# Shaping a nanobody against a Pezizales LAMTOR5

Our target is late endosomal/lysosomal adaptor and MAPK and MTOR activator 5 from Pezizales, possibly just one domain of it: MDPSAITRFLDGVMASPSVSGAILINAQDGLCLGATGKAREDDAPQLLVASRKACDQDGVGCVQIRGGKVSLQLGEKVLVGVFKDV

We start from this 125-residue nanobody: QVQLVESGGGSVQAGGSLRLSCAASGSTLEDRIVGWFRQAPGKEREGVAALVGLIDLTYYANSVKGRFTVSLDNAKNTVYLQMNSLKPEDTALYYCAANVRFGFGLRRPELYDYWGQGTQVTVSA

Modelled complex:
């Protein structure tokens, strides 16, 4: 995956109101492909594990980590996590 | 100002293939969520497939997994839906749709701000 495309994607997510962090994760192995804001690279494994239980049939879920709310979109190859203020 | 135009619909026998196209103007599709939806007569519109081009995020309805593939041609600013192993129940009006900003629920029509007018797919037994 192109690193500049990852950066453009994450920057776009961060531009939305109330977003405090974003993370892109390889859905097969849990490797962090990029993280910004309040998201940390080492959040990736626990977010992937949580997504297996929390995400519905459309791949949408929400979990809490480190006291923050993270919205999840699971796809075929990647998992997107978005940290939101309150 | 985003305009979406679908093409590639038609009639095929069951087991056949079609490729739908969604060409865009007014916005680069790579930067968007693009979804394919379909509506059969007497049924609710349902999400079929979705793509976020920048990160190659794809999502498919269970009824089409393994048969349909969504892809993006950045040079032509066009998203495709390759439909293989078509069944009569795939008969529907197919729409493409695009979102201005990233959101969740890629199969939910409420996520999408711009819609094409649709292209008909008819699959005969």
């Amino acid at each position: 995956m192109d690193p500049s495309a990852i950066t453009r994607f994450l920057d776009g997510v961060m531009a939305s109101p109330s977003v405090s962090g974003a993370i892109l994760i390889n859905a097969q192995d849990g490797l962090c492909l990029g993280a910004t804001g309040k998201a940390r690279e080492d959040d990736a494994p626990q977010l992937l594990v949580a997504s297996r239980k929390a995400c519905d049939q459309d791949g949408v879920g929400c979990v809490q980590i480190r006291g923050g709310k993270v919205s999840l979109q699971l796809g075929e190859k990647v998992l997107v996590g978005v940290f939101k203020d309150v | 100002q985003v305009q979406l135009v679908e093409s590639g619909g038609g009639s095929v026998q069951a087991g056949g293939s079609l490729r739908l196209s969604c060409a865009a103007s007014g916005s680069t599709l790579e930067d968007r969520i693009v979804g394919w939806f379909r509506q059969a007569p007497g049924k609710e519109r349902e999400g079929v497939a979705a793509l976020v081009g920048l990160i190659d995020l794809t999502y498919y309805a269970n009824s089409v997994k393994g048969r349909f593939t969504v892809s993006l041609d950045n040079a032509k600013n066009t998203v495709y839906l390759q439909m293989n192993s078509l069944k009569p129940e795939d008969t529907a009006l197919y729409y493409c749709a695009a979102n201005v900003r990233f959101g969740f629920g890629l199969r939910r029509p409420e996520l999408y701000d711009y819609w094409g007018q649709g292209t008909q797919v008819t699959v005969s037994a």

Numbering runs sequentially along each chain, without an antibody scheme. Every structure and every effect on binding here comes from computation, not measurement.

The site combines a helical face, including the target's Arg8, Phe9 and Val13, with strands carrying Val60, Ser71 to Leu74, Val78, Val80 and Val82. Nearby target loops supply the charged Asp56, Asp58, Glu76 and Lys77.

The nanobody's CDR2 reaches from the helix to these loops, while CDR3 lays Phe102 and Phe104 across the helix and strands. We compare each variant with the working design, the best one so far.

## Arginine 107 to leucine

Changing arginine 107 to leucine in CDR3 is predicted to be helpful. The arginine forms a salt bridge with the target's Asp58, whereas leucine has no lasting contact. However, the binder's Arg108 now pairs with Asp58, suggesting that one arginine can serve this acidic loop. We carry Leu107 forward.

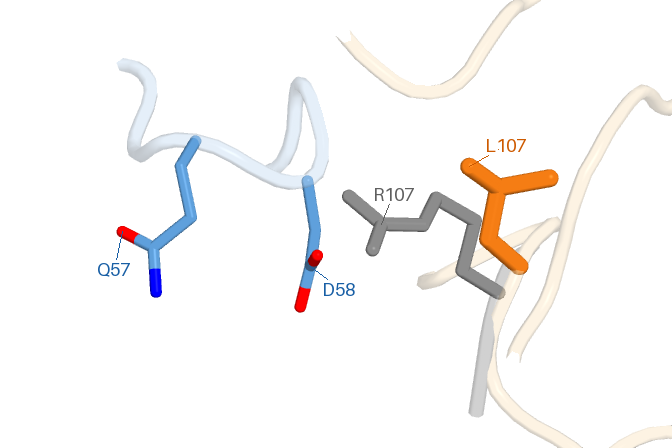
Arginine 107 to leucine near the target's Gln57 and Asp58, with the old side chain gray, the new one orange and target residues blue. Throughout, dashed lines are the polar contacts of just the one model drawn; the description keeps to bonds found in a majority of the models.

## Phenylalanine 104 to proline

Mutating phenylalanine 104 to proline is expected to hurt badly. The CDR3 phenylalanine rests on the target's Val60, Ser71, Leu72, Gln73 and Val82. Proline falls short of Val82, and the binder's Glu30 loses its salt bridge to target Arg8. The smaller ring probably covers these strands poorly, so Phe104 stays.

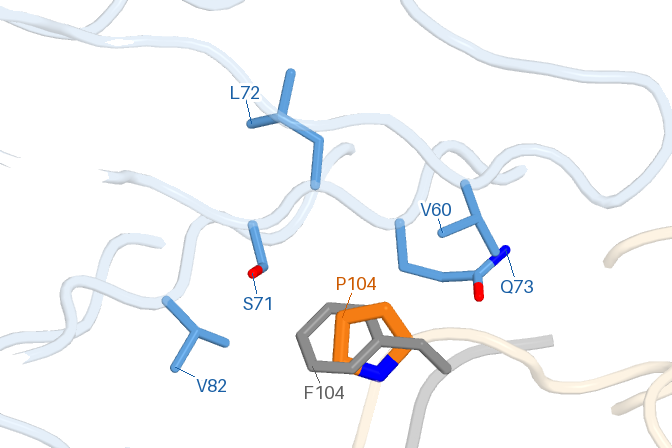
Phenylalanine 104 to proline, with the target's Val60, Ser71, Leu72, Gln73 and Val82.

## Phenylalanine 104 to tryptophan

Going from phenylalanine 104 to tryptophan is predicted to be very harmful. The larger ring keeps most of the same target partners but loses Leu72. Since both smaller and larger rings fare poorly, shape seems to matter more than bulk. We keep phenylalanine.

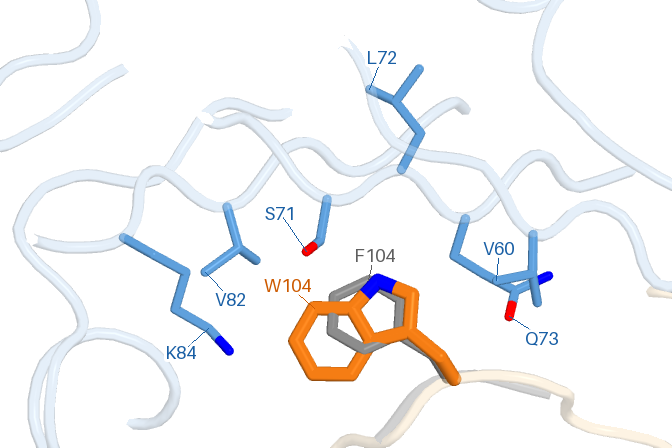
Phenylalanine 104 to tryptophan, with the target's Val60, Ser71, Leu72, Gln73, Val82 and Lys84.

## Isoleucine 55 to valine

Trimming isoleucine 55 to valine in CDR2 is expected to help. Valine retains the target's Met1, Phe9 and Leu24 and adds Ile6, although the binder's Leu57 lets go of target Gly75. The shorter branch may settle more comfortably into this hydrophobic pocket. Val55 joins the working design.

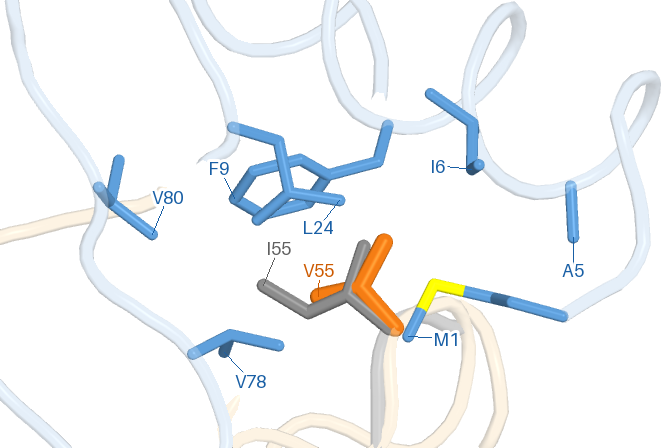
Isoleucine 55 to valine among the target's Met1, Ile6, Phe9 and Leu24.

## Leucine 57 to phenylalanine and tyrosine 59 to arginine

Together, leucine 57 to phenylalanine and tyrosine 59 to arginine are predicted to be harmful. In CDR2, Phe57 extends beyond the leucine's partner, target Val78, to Gln73, Leu74, Gly75 and Val80. Arg59 keeps a hydrogen bond to the target's Gln57 backbone and trades Gly59 for the backbones of Asp58 and Leu74. This broader interface does not explain the setback, and we take neither mutation.

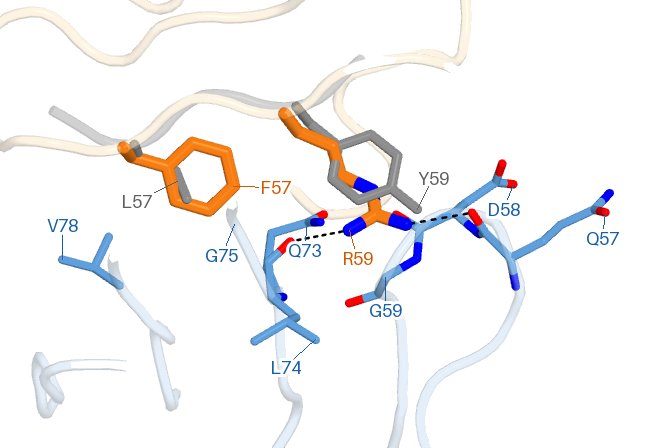
Leucine 57 to phenylalanine and tyrosine 59 to arginine, with the target's Gln57 to Gly59, Gln73 to Gly75 and Val78.

## Leucine 106 to arginine

We expect leucine 106 to arginine to hurt considerably. This CDR3 leucine leans on the target's Gln73, while arginine finds no stable partner. The binder's Thr58 also loses its backbone hydrogen bond to target Glu76, so the disturbance appears to spread into CDR2. Leu106 remains.

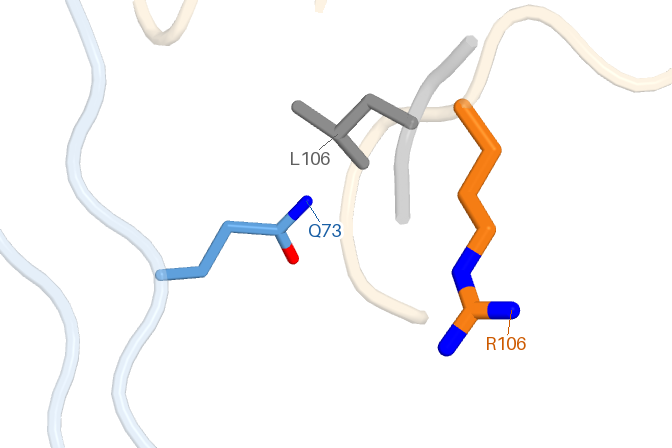
Leucine 106 to arginine beside the target's Gln73.

## Phenylalanine 104 to isoleucine and glycine 105 to aspartate

Pairing phenylalanine 104 to isoleucine with glycine 105 to aspartate is predicted to be strongly harmful. Isoleucine keeps the ring's partners, and aspartate keeps the glycine's backbone hydrogen bond to target Gln73. But its negative charge sits near the target's Asp58, and the binder's Arg108 loses its salt bridges to target Asp56 and Asp58. Repulsion is plausible, though we cannot separate the mutations. Both are dropped.

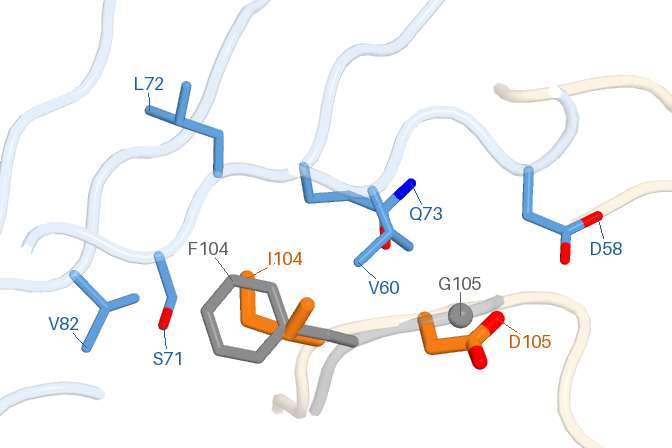
Phenylalanine 104 to isoleucine and glycine 105 to aspartate, with the target's Asp58, Val60, Ser71 to Gln73 and Val82.

## Leucine 54 to glycine and aspartate 56 to glycine

Changing both leucine 54 and aspartate 56 to glycine is expected to hurt. The leucine covers the target's Ala5, Arg8 and Phe9, and the aspartate pairs with target Lys77. The glycines merely graze the surface. Lost packing, lost charge pairing or a looser CDR2 could each contribute, and the working design stands.

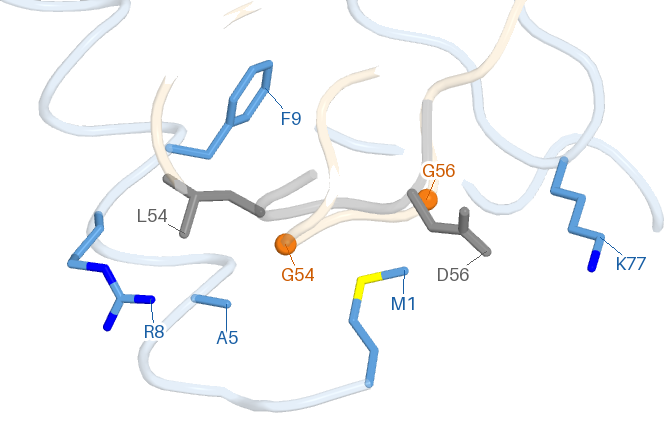
Leucine 54 and aspartate 56 to glycine, with the target's Met1, Ala5, Arg8, Phe9 and Lys77.

## Threonine 58 to asparagine and phenylalanine 104 to tryptophan

The combination of threonine 58 to asparagine and phenylalanine 104 to tryptophan is predicted to be very harmful. Asparagine preserves CDR2's backbone hydrogen bond to target Glu76, while tryptophan this time misses target Val60. Tryptophan fares poorly alone, making it the likelier cause. We keep neither.

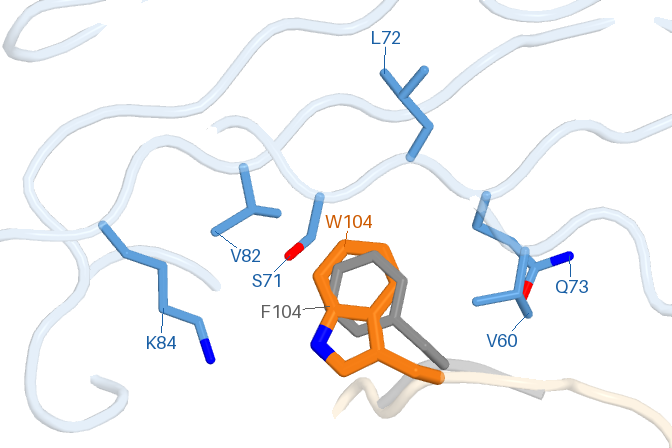
Phenylalanine 104 to tryptophan in this variant, with the target's Val60, Ser71 to Gln73, Val82 and Lys84.

## Tyrosine 59 to phenylalanine and valine 100 to proline

Tyrosine 59 to phenylalanine, together with valine 100 to proline, is predicted to be helpful. Removing the hydroxyl ends hydrogen bonds to the backbone of target Gln57 and Gly59, but the ring still lies on Asp58 and Gly59. At position 100, neither residue holds a target contact, though proline might stiffen CDR3. The contacts do not explain the gain or assign the credit. Both mutations enter the working design.

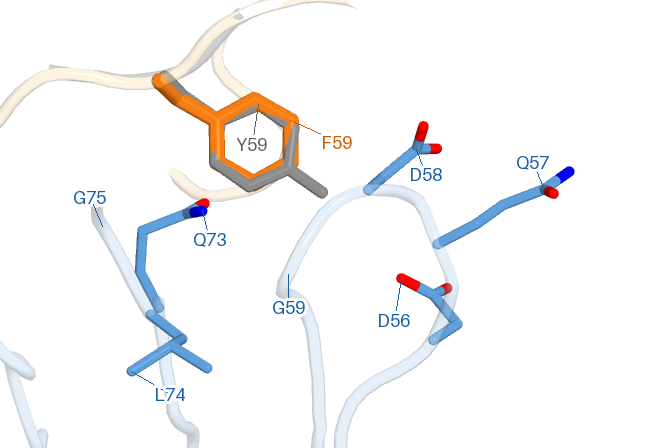
Tyrosine 59 to phenylalanine, with the target's Asp56 to Gly59 and Gln73 to Gly75.

## Aspartate 56 to glycine and phenylalanine 59 to tyrosine

Combining aspartate 56 to glycine with phenylalanine 59 to tyrosine is expected to hurt. Tyrosine restores its hydrogen bonds to the target backbone, while glycine gives up the salt bridge to target Lys77. Both variants lacking that bridge fare worse, which hints at its value without isolating it. Neither mutation is kept.

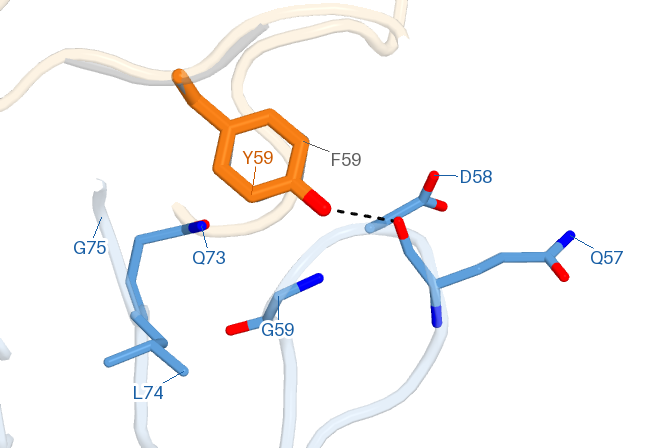
Phenylalanine 59 to tyrosine, with the target's Gln57 to Gly59 and Gln73 to Gly75.

## Leucine 57 to serine

On its own, leucine 57 to serine is predicted to be severely harmful. Leucine sits against the target's Val78, which the small, polar serine only brushes. The binder's Glu30, Leu54 and Val55 also lose contacts on the target helix, suggesting that leucine helps seat the wider interface. It stays.

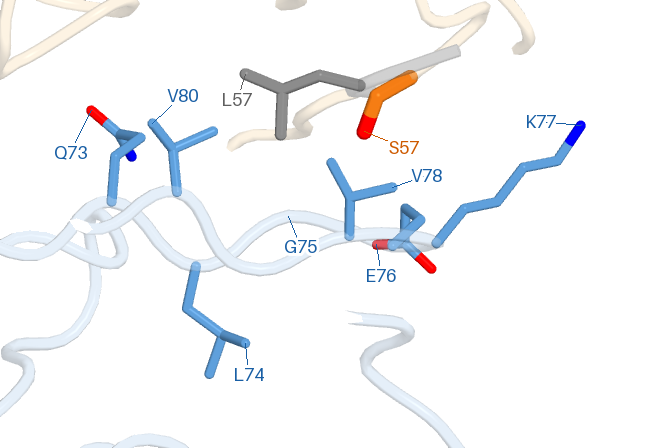
Leucine 57 to serine, with the target's Gln73 to Val78 and Val80.

## Phenylalanine 104 to methionine and glycine 105 to threonine

We expect phenylalanine 104 to methionine with glycine 105 to threonine to hurt greatly. Methionine keeps the target's Ser71 and Gln73 but misses Val60, Leu72 and Val82. Threonine loses the backbone hydrogen bond to Gln73. Either could loosen CDR3's hold on the strands, and we discard both.

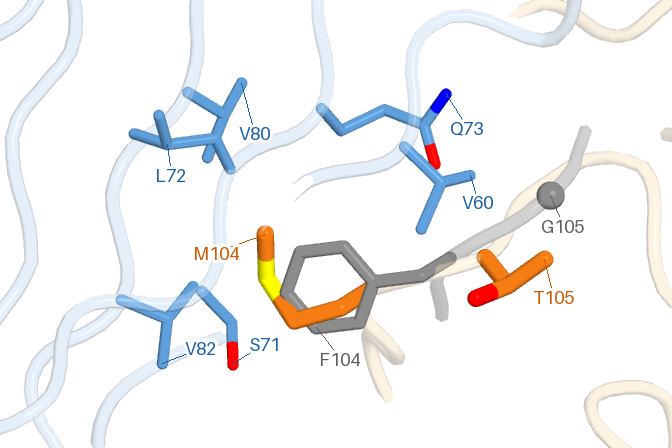
Phenylalanine 104 to methionine and glycine 105 to threonine, with the target's Val60, Ser71 to Gln73, Val80 and Val82.

## Phenylalanine 59 to glycine and leucine 106 to asparagine

A variant with phenylalanine 59 to glycine and leucine 106 to asparagine is predicted to be highly harmful. Glycine uncovers the target's Asp58 and Gly59, and asparagine scarcely reaches Gln73, where leucine rested. Losing nonpolar surface at either position could be responsible. The working design is unchanged.

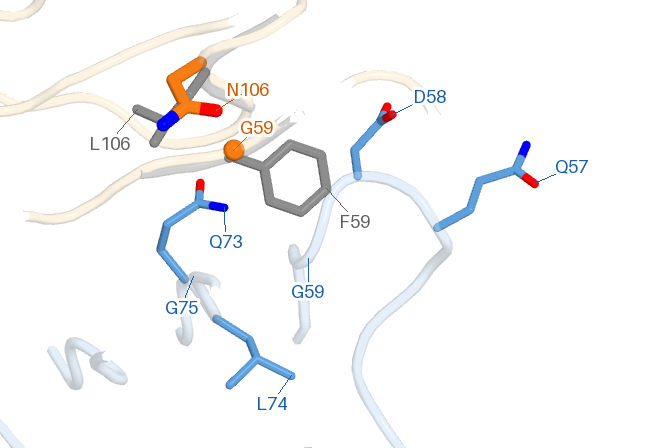
Phenylalanine 59 to glycine and leucine 106 to asparagine, with the target's Gln57 to Gly59 and Gln73 to Gly75.

## Phenylalanine 102 to valine and phenylalanine 104 to leucine

Phenylalanine 102 to valine plus phenylalanine 104 to leucine is expected to hurt badly. Valine still meets Phe9 and Val13 on the target helix but no longer spans to Gln73 and Val80. Leucine retains only target Val60 and Ser71. Hydrophobicity without the rings' reach seems insufficient, so both phenylalanines stay.

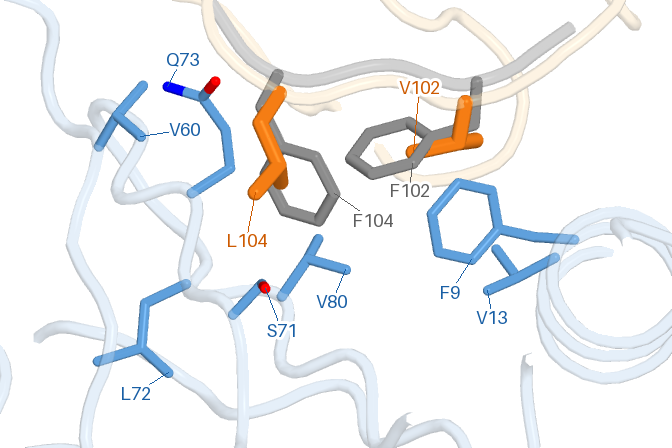
Phenylalanine 102 to valine and phenylalanine 104 to leucine, with the target's Phe9, Val13, Val60, Ser71 to Gln73 and Val80.

## Leucine 54 to isoleucine

Swapping leucine 54 to isoleucine is predicted to be harmless, with no clear gain. Both isomers cover the target's Ala5, Arg8 and Phe9, which may explain the tolerance, although the binder's Glu30 loses target Arg8 and its Val55 loses Ile6. We stay with leucine.

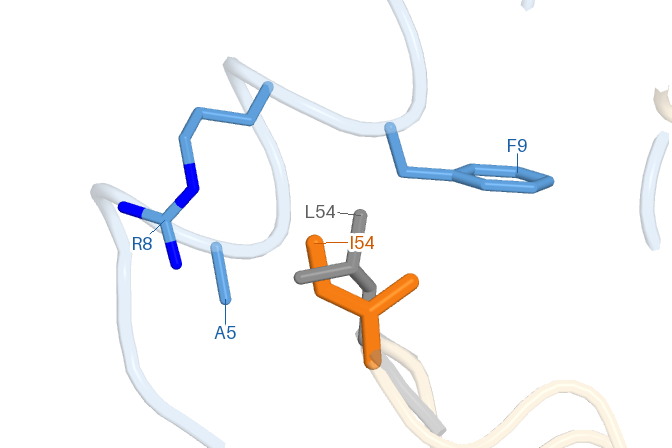
Leucine 54 to isoleucine against the target's Ala5, Arg8 and Phe9.

## Valine 55 to tyrosine

Enlarging valine 55 to tyrosine is predicted to be very harmful. The modelled complex is too uncertain for us to read contacts. Tyrosine may simply be too large for the pocket valine occupies between the target's Met1, Ile6, Phe9 and Leu24. Val55 remains.

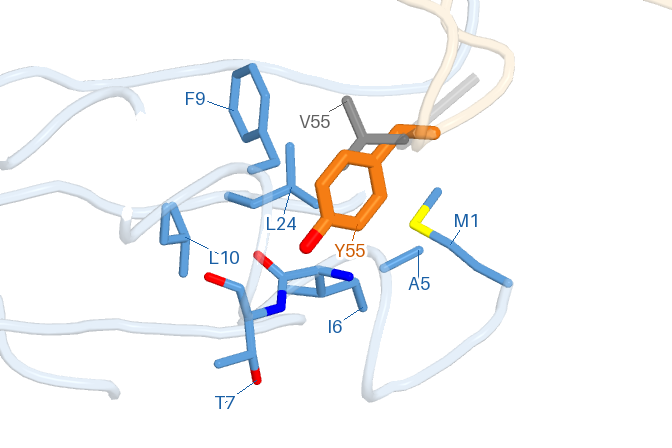
Valine 55 to tyrosine, laid onto the earlier design's pose, with the target's Met1, Ala5, Ile6, Phe9 and Leu24.

## The resulting design and what the target wants

The best design carries arginine 107 to leucine, isoleucine 55 to valine, tyrosine 59 to phenylalanine and valine 100 to proline. It is predicted to be far better than the start, with a confidently modelled interface.

Its sequence is: QVQLVESGGGSVQAGGSLRLSCAASGSTLEDRIVGWFRQAPGKEREGVAALVGLVDLTFYANSVKGRFTVSLDNAKNTVYLQMNSLKPEDTALYYCAANPRFGFGLLRPELYDYWGQGTQVTVSA

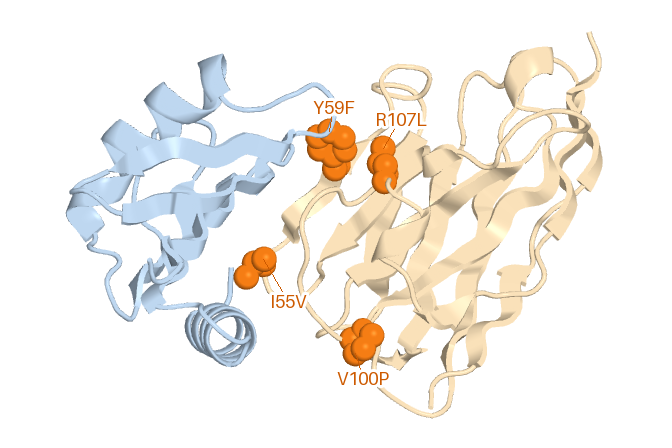
The final complex, with the target pale blue, the binder pale orange and the side chains that differ from the start as orange spheres.

The predictions favor closely fitted hydrophobic side chains. In CDR3, that means phenylalanine at 104 on the target's strands and leucine at 106 against its Gln73. In CDR2, it means a compact valine at 55 beside target Phe9, leucine at 57 on Val78, and leucine or isoleucine at 54 on the helix. The binder's Phe102, Gly105 and Phe59 also look worth keeping, though they are never changed alone.

Around this core, the favored design matches charges. Its Glu30 and Asp31 meet target Arg8, its Asp56 meets target Lys77, and its Arg108 meets target Asp56 and Asp58, with no need for arginine at 107. Its Thr58 adds a backbone hydrogen bond to target Glu76.

The predictions argue against replacing the binder's Phe104, or putting a bulky ring at 55, a small polar residue at 57 or arginine at 106. More tentatively, they also disfavor negative charge near the target's Asp58.